# Side-chain edits in a nanobody designed against a MarR family protein

The target was a MarR family protein from Micrococcales: MSNREEHLLSVLRVAAEAQSQLESALRPLDLTVDGWRVLMTIRAAPGASMAEVIEALVIPASSATRVVDGLVDLGAVFRTPAPEDRRRVTLRLSAEGVRRLRRAQDVIRAIEPRDLGSPLPD

The starting nanobody, numbered sequentially rather than by an antibody scheme, was: EVQLVESGGGLVQTGGSLRLSCTASGSISRFYQMGWYRQVPGTQYELVAGINSGGITLYEDSVKGRFTISRDNAKNTLYLQMNSLKPEDTGMYYCAGAEAGSEEWSWGQGTQVTVSS

Modelled complex:
């Protein structure tokens, strides 16, 4: 097994461990990991399009649509027509979306770094 | 096809108030989200306020505290109460609604709001 192969396997393991911890932490907030990722993306770039969300998260378009539909159902995200083309949709956070992100931040801060699959320095 | 018709626009002095109404040809309860948008000719559309079926609202920062969006399903009408109007609020105001399963929005033809100094 090459150094490259070992590195890639390690990256995949760390990602899976982080995913599992995030899922567990976010479940009581009725928020999926991808839901949290979408909310974070919209907060960083208010008015993001679906294309921008898909590109930022590197997920299939159908998965992105399903996640956004769920956030819209929760009232966390609003769809708005794009300023330059009212046939295109942009995404914005409601006050509910901001509150959900703040709660998510609190629970994520409580996760120990080693539980995210990252080795501790010592 | 649902048609949306805005009314209540007009000329008002700075500091004045207007109430916009948007009446639908079908039930507005079919929209999971509705909103008010505005445009000065030759510029891009700007979100003013949005409301979902559960009553959660969203406001553009420039109108927070001055404008109130509401919907009355019994009257089949979306409202925008605009208080403390400023010249910068001048524009054509549009009602729009989104239905589940459709990527196209229903839009009204607009009502003009002009705020004089």
């Amino acid at each position: 097994m090459s150094n490259r192969e070992e590195h890639l396997l390690s990256v995949l393991r760390v990602a899976a461990e982080a995913q599992s911890q995030l899922e567990s932490a976010l479940r009581p907030l009725d928020l999926t990991v991808d839901g949290w990722r979408v909310l974070m993306t919209i907060r960083a770039a208010p008015g993001a399009s679906m294309a921008e969300v898909i590109e930022a998260l590197v997920i299939p378009a159908s998965s992105a649509t399903r996640v956004v539909d769920g956030l819209v159902d929760l009232g966390a995200v609003f769809r708005t027509p794009a300023p330059e083309d009212r046939r295109r949709v942009t995404l914005r956070l409601s006050a509910e979306g901001v509150r959900r992100l703040r709660r998510a931040q609190d629970v994520i801060r409580a996760i120990e770094p080693r539980d995210l699959g990252s080795p501790l320095p010592d | 096809e649902v048609q949306l018709v805005e009314s209540g626009g007009g000329l008002v002095q700075t500091g004045g108030s207007l109430r916009l109404s948007c009446t639908a040809s079908g039930s507005i309860s079919r929209f999971y989200q509705m909103g008010w948008y505005r445009q000065v000719p030759g510029t891009q559309y700007e979100l003013v306020a949005g409301i979902n079926s559960g009553g959660i609202t969203l406001y553009e920062d420039s109108v927070k505290g001055r404008f109130t969006i509401s919907r009355d399903n019994a009257k089949n009408t979306l409202y925008l109460q605009m208080n403390s109007l400023k010249p910068e609020d001048t524009g054509m105001y549009y009602c729009a609604g989104a239905e589940a399963g459709s990527e196209e929005w229903s839009w009204g033809q607009g009502t003009q709001v002009t705020v004089s100094s």

All structures and binding effects described here came from computation, not from measurement.

## The target's strand face

L58G+E103V, when compared with the starting design, produced far looser predicted binding. Binder L58, in CDR2, had rested against target F78, while E103, in CDR3, had only grazed target R87. The candidate could not be placed reliably on the target. Removing the leucine's nonpolar contact may have contributed, but the two edits were not separated.

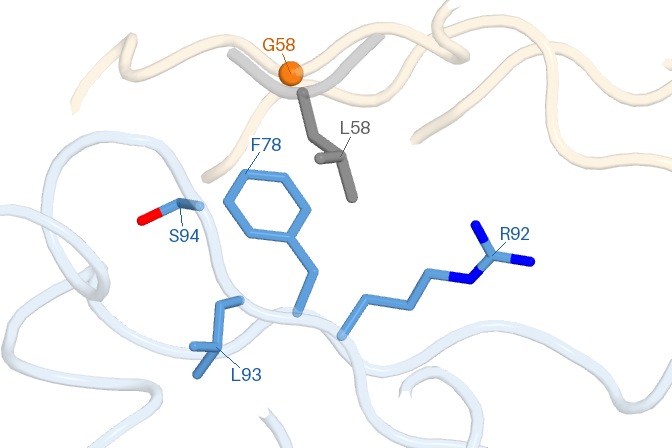
L58G is overlaid on the earlier pose, with the old side chain in gray, the new residue in orange and target F78, R92, L93 and S94 in blue. The close-ups each come from a single predicted structure, whose polar contacts are dashed; the description keeps to bonds found in a majority of the models.

The Q33N+N52T variant was predicted to leave the binder far less able to bind the target. Binder Q33, in CDR1, had lain against target F78 and R79 and hydrogen-bonded to the R79 backbone, and N52, in CDR2, had also touched F78. Shortening one amide and replacing the other with a branched side chain left no dependable model of the complex.

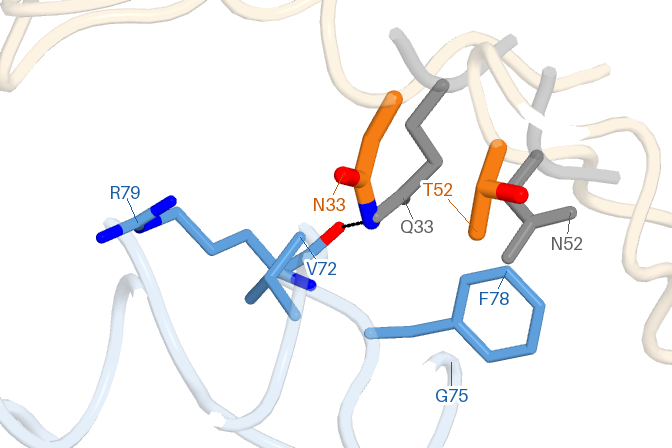
Q33N+N52T is shown beside target V72, G75, F78 and R79.

With Q33Y+W105R, the predicted affinity of the binder fell steeply, and its placement was again uncertain. Binder W105, in CDR3, had covered target R79, T80 and P81. Arginine would bring positive charge to an arginine-rich surface, and tyrosine might not reproduce the hydrogen bond of binder Q33, so either edit could have been responsible.

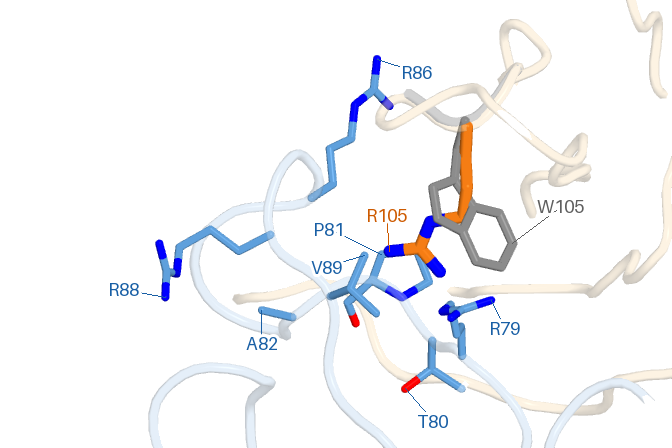
W105R is overlaid on the earlier pose near target R79, T80, P81, R86 and V89.

## CDR1 and the target's helix

The next candidate carried Y32I. Relative to the starting design, its predicted affinity was raised, and it became the template for further edits. The CDR1 tyrosine had touched target V72, whereas isoleucine reached both V72 and D69. Elsewhere, binder N52 gained hydrogen bonds to the backbone of target V72 and D73, and framework Y37 gained one to the R79 backbone, although some contacts with target E84 and R86 were lost. The smaller side chain may have let the binder settle closer to the helix.

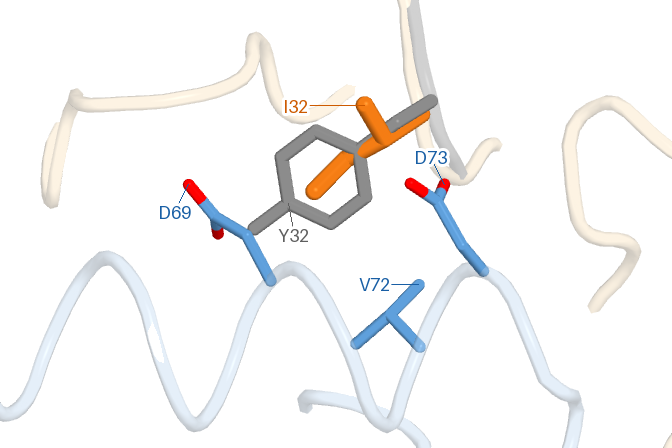
Y32I is shown with the old binder overlaid on the new pose, beside target D69, V72 and D73.

I32Q+E103D, when compared with the template, produced roughly equivalent predicted binding and was not retained. Glutamine kept the contacts with target D69 and V72 and added hydrogen bonds to D73, R79 and the D69 backbone. However, binder residues 102 and 103 lost their backbone hydrogen bonds to target R79. The gains and losses may have cancelled.

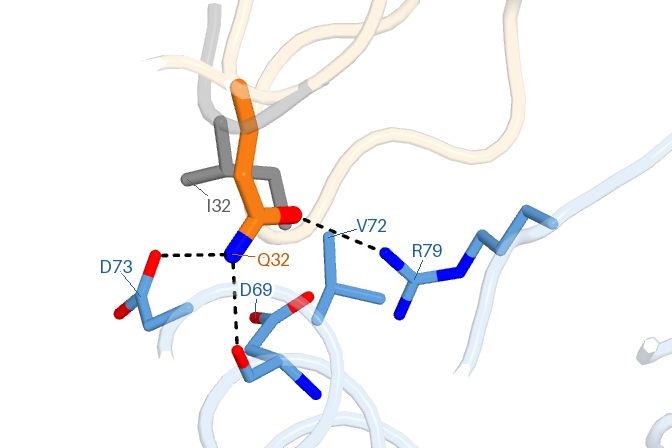
I32Q is shown beside target D69, V72, D73 and R79.

## CDR2 and CDR3 around target F78 and R79

The G50P+L58V variant was predicted to leave the binder less able to bind. Proline made fuller contact with target F78 than glycine had. Binder L58, however, now spanned target F78, R92 and S94, and the shorter valine reached only F78. That lost reach, or the backbone constraint of proline, could explain the decline.

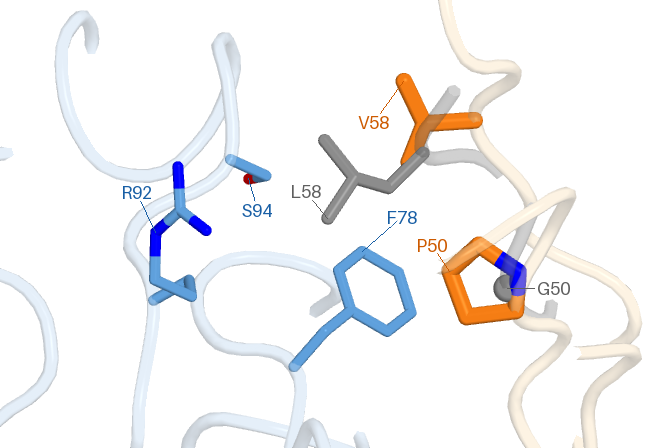
G50P+L58V is shown beside target F78, R92 and S94.

With N52T+E103D, predicted affinity fell sharply. Threonine touched target F78 but lacked the asparagine's hydrogen bonds to the V72 and D73 backbone, while aspartate lost the backbone bond to target R79. Because E103D had already appeared in a neutral pair, N52T was the likelier cause.

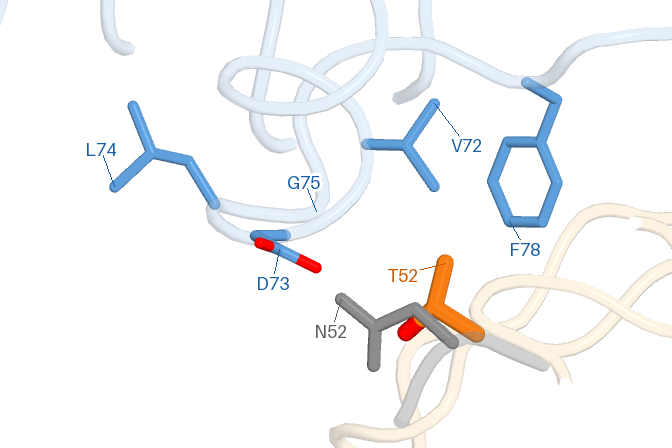
N52T is shown beside target V72, D73, G75 and F78.

Another candidate combined A98I+E103N in CDR3. Relative to the template, its predicted affinity was raised, and both edits were carried forward. Isoleucine lay against target R79, which alanine had scarcely reached. Asparagine touched target M50 and hydrogen-bonded to T65 and R79, where glutamate had offered a backbone bond to R79. Added packing and a neutral amide able to both donate and accept hydrogen bonds plausibly outweighed several backbone bonds lost nearby, although neither edit was tested alone.

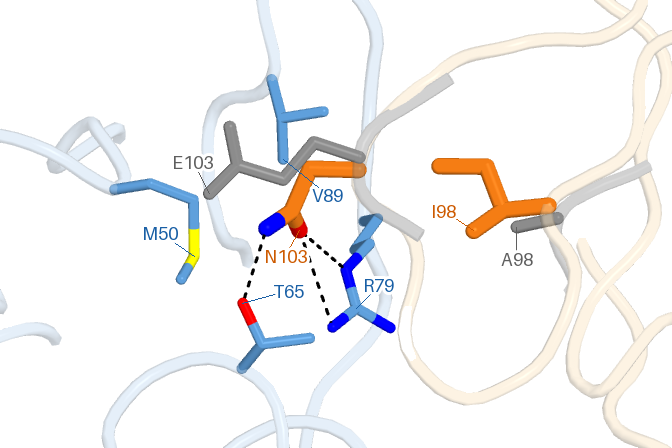
A98I+E103N is shown beside target M50, T65, R79 and V89.

Q33N+W105M, when compared with the new template, produced about equivalent predicted binding and was set aside. Asparagine preserved the hydrogen bond to the target R79 backbone. Methionine kept contact with target T80 and P81 but gave up the tryptophan's contacts with R79, R87, V89 and the R88 backbone. Renewed contacts between binder N52 and target D73 and F78 may have compensated.

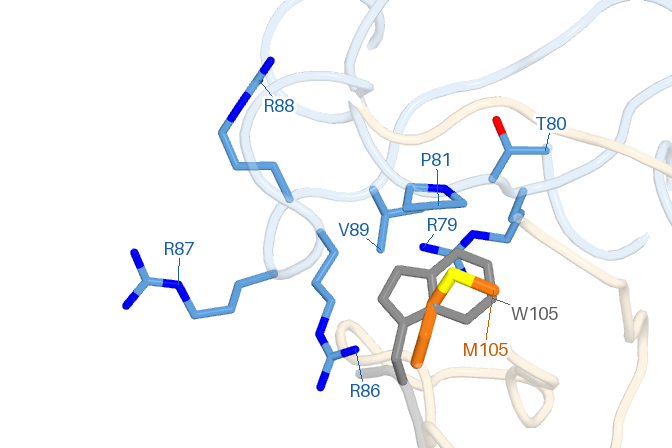
W105M is shown beside target R79, T80, P81, R87, R88 and V89.

The G50S+L58D variant was predicted to leave the binder better able to bind, and it became the template. Serine rested against target F78, which glycine had only brushed. Aspartate retained the leucine's contacts with target F78, R92 and S94 and added a salt bridge to R92. The backbone of binder Y59 also bonded to R92, and binder N52 regained target F78 and the D73 backbone. Charge pairing was an attractive explanation, but the serine may have shared in the gain.

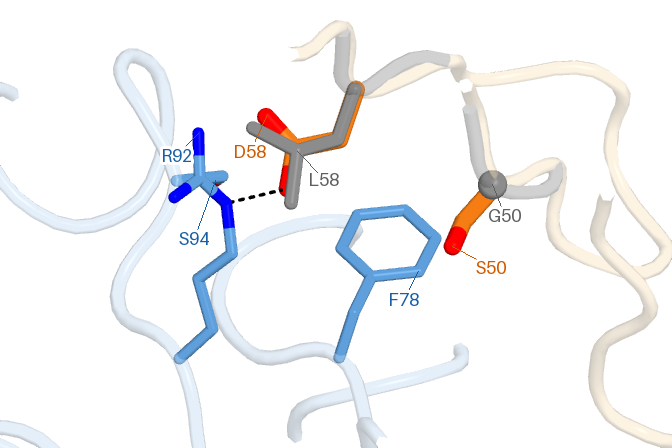
G50S+L58D is shown beside target F78, R92 and S94.

## The helix contacts and the loop margins

With N52D+G101Y, predicted affinity fell far below that of the template. Binder N52 had bonded to the backbone of target V72 and D73, and the backbone of G101 to target D69. Neither replacement held a stable contact, and binder I32 also left the helix. Aspartate cannot donate hydrogen bonds to backbone carbonyls and may have been repelled by target D73, while tyrosine may have been too bulky for the glycine's place in CDR3.

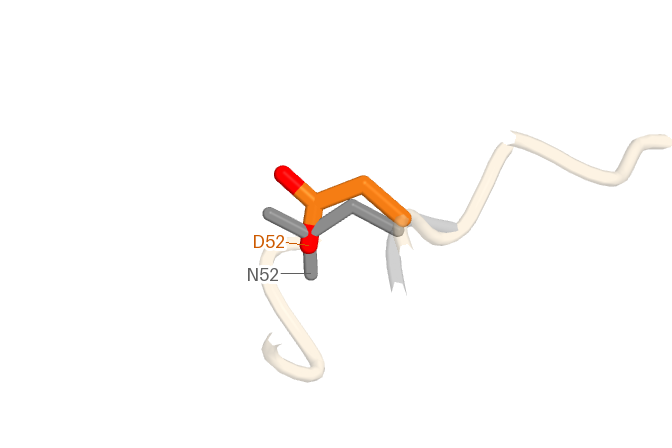
N52D is shown with the old binder overlaid on the new pose, with no target residue close enough to be drawn.

The following candidate carried A100G alone. Its predicted affinity was neither appreciably raised nor lowered, and the template was kept. Both alanine and glycine only skimmed target D69, so the methyl group seemed to contribute little.

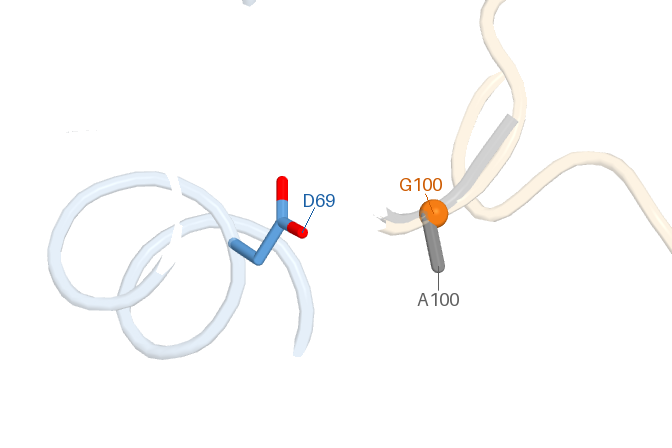
A100G is shown beside target D69.

N52V, when compared with the template, produced far looser predicted binding. Valine touched target V72 and F78 but could not form the asparagine's hydrogen bonds to the helix backbone. Framework contacts with target P83 and R92 were lost as well. This single edit, consistent with the threonine and aspartate candidates, suggested that position 52 needed its amide and that nonpolar contact was no substitute.

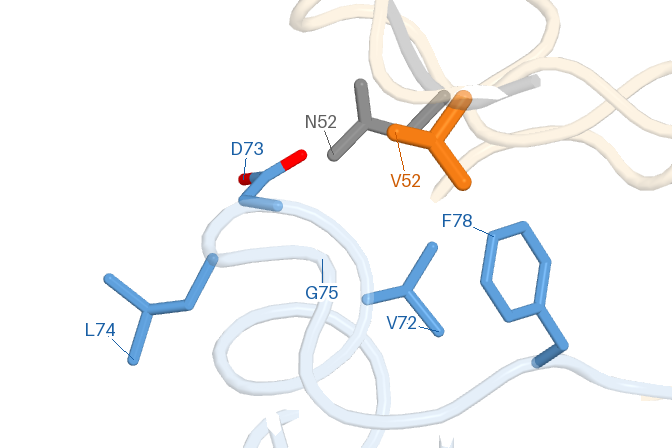
N52V is shown beside target V72, D73, G75 and F78.

The I51Y+I98Y variant was predicted to leave the binder much less able to bind. Binder Y51 lost the isoleucine's marginal contact with target F78, whereas Y98 kept target R79 and added V89. Yet binder I32 lost target V72 and D73, and framework Y45 lost its backbone bond to target P83. One or both aromatic rings may have displaced the binder.

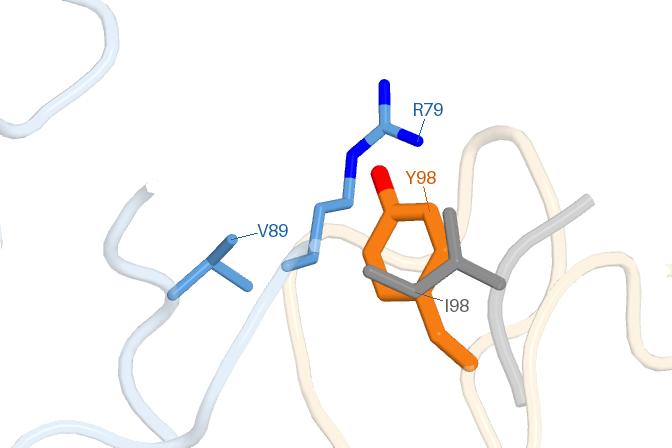
I98Y is shown beside target R79 and V89.

With D58S+A100Q, predicted affinity dropped steeply. Serine kept target F78 but lost S94 and R92, salt bridge included, and binder L47 also lost R92. Glutamine, like alanine, hardly touched target D69. The contacts therefore pointed to position 58, although that edit was not isolated.

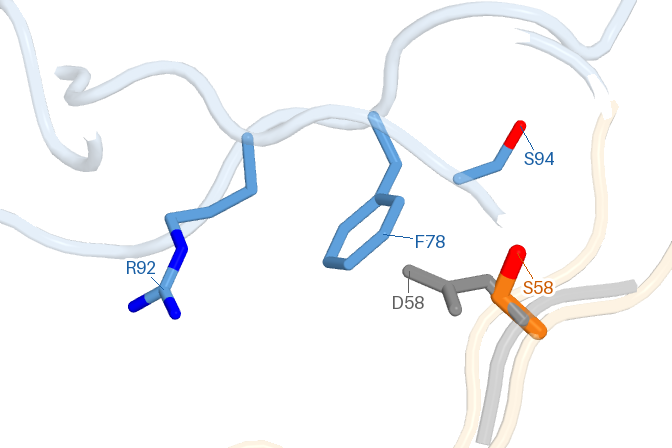
D58S is shown beside target F78, R92 and S94.

Y59F+S102Q was also examined. Relative to the template, its predicted affinity was lowered. Position 59 lost its backbone hydrogen bond to target R92, while position 102 remained only loosely near target T65 and R79. Binder contacts with target F78 and P83 also thinned. Since phenylalanine has the same backbone as tyrosine, the effect was presumably indirect, and the contacts did not reveal its origin.

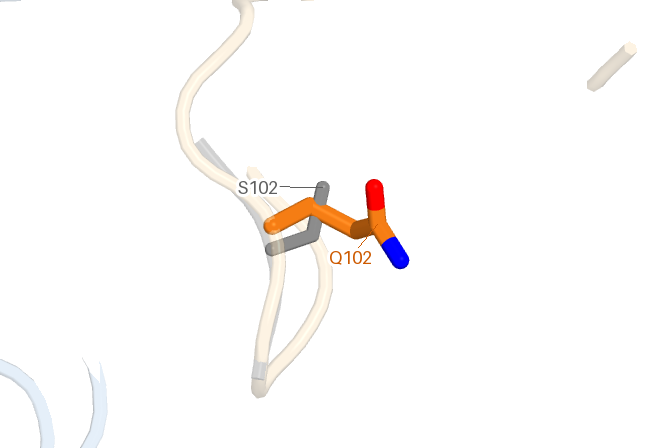
S102Q is shown with no target residue close enough to be drawn.

## The interface as a whole

The best design carried Y32I+G50S+L58D+A98I+E103N. It had a confidently modelled interface and was predicted to bind far better than the starting nanobody. Its sequence was: EVQLVESGGGLVQTGGSLRLSCTASGSISRFIQMGWYRQVPGTQYELVASINSGGITDYEDSVKGRFTISRDNAKNTLYLQMNSLKPEDTGMYYCAGIEAGSNEWSWGQGTQVTVSS

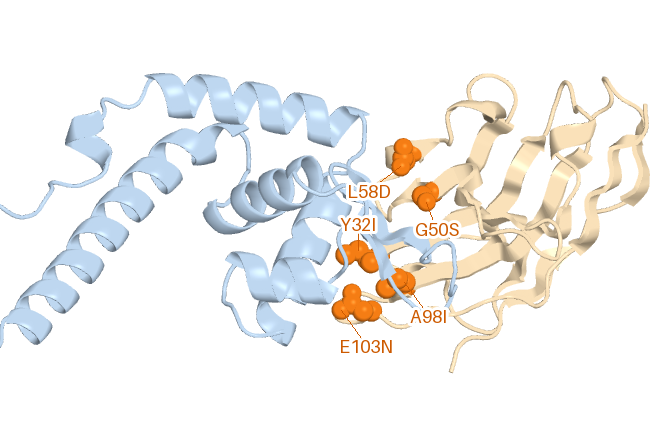
The final complex is shown with the target in pale blue, the binder in pale orange and the side chains that differ from the start as orange spheres.

The predictions favored a binder that covered target F78 and R79 while holding both the D69–D73 helix and R92. At the helix, the clearest preference was for asparagine at binder position 52, bonded to the target backbone. Isoleucine was preferred to tyrosine at position 32, where glutamine also appeared tolerable.

On the strands, the favored pairs were S50 with D58, which placed a small residue against target F78 and an acid against R92, and I98 with N103, which supplied an aliphatic group and a neutral amide around target R79. An amide at binder position 33 bonded to the R79 backbone. Binder W105 and framework Y37, Y45 and W107 covered target P81 and the adjoining loop, although methionine at 105 was tolerated alongside Q33N.

The predictions argued most directly against replacing binder N52. With less certainty, because the edits came in pairs, they also disfavored glycine, valine or serine at 58, proline at 50, arginine at 105, tyrosine at 33, 51, 98 or 101, and Y59F together with S102Q.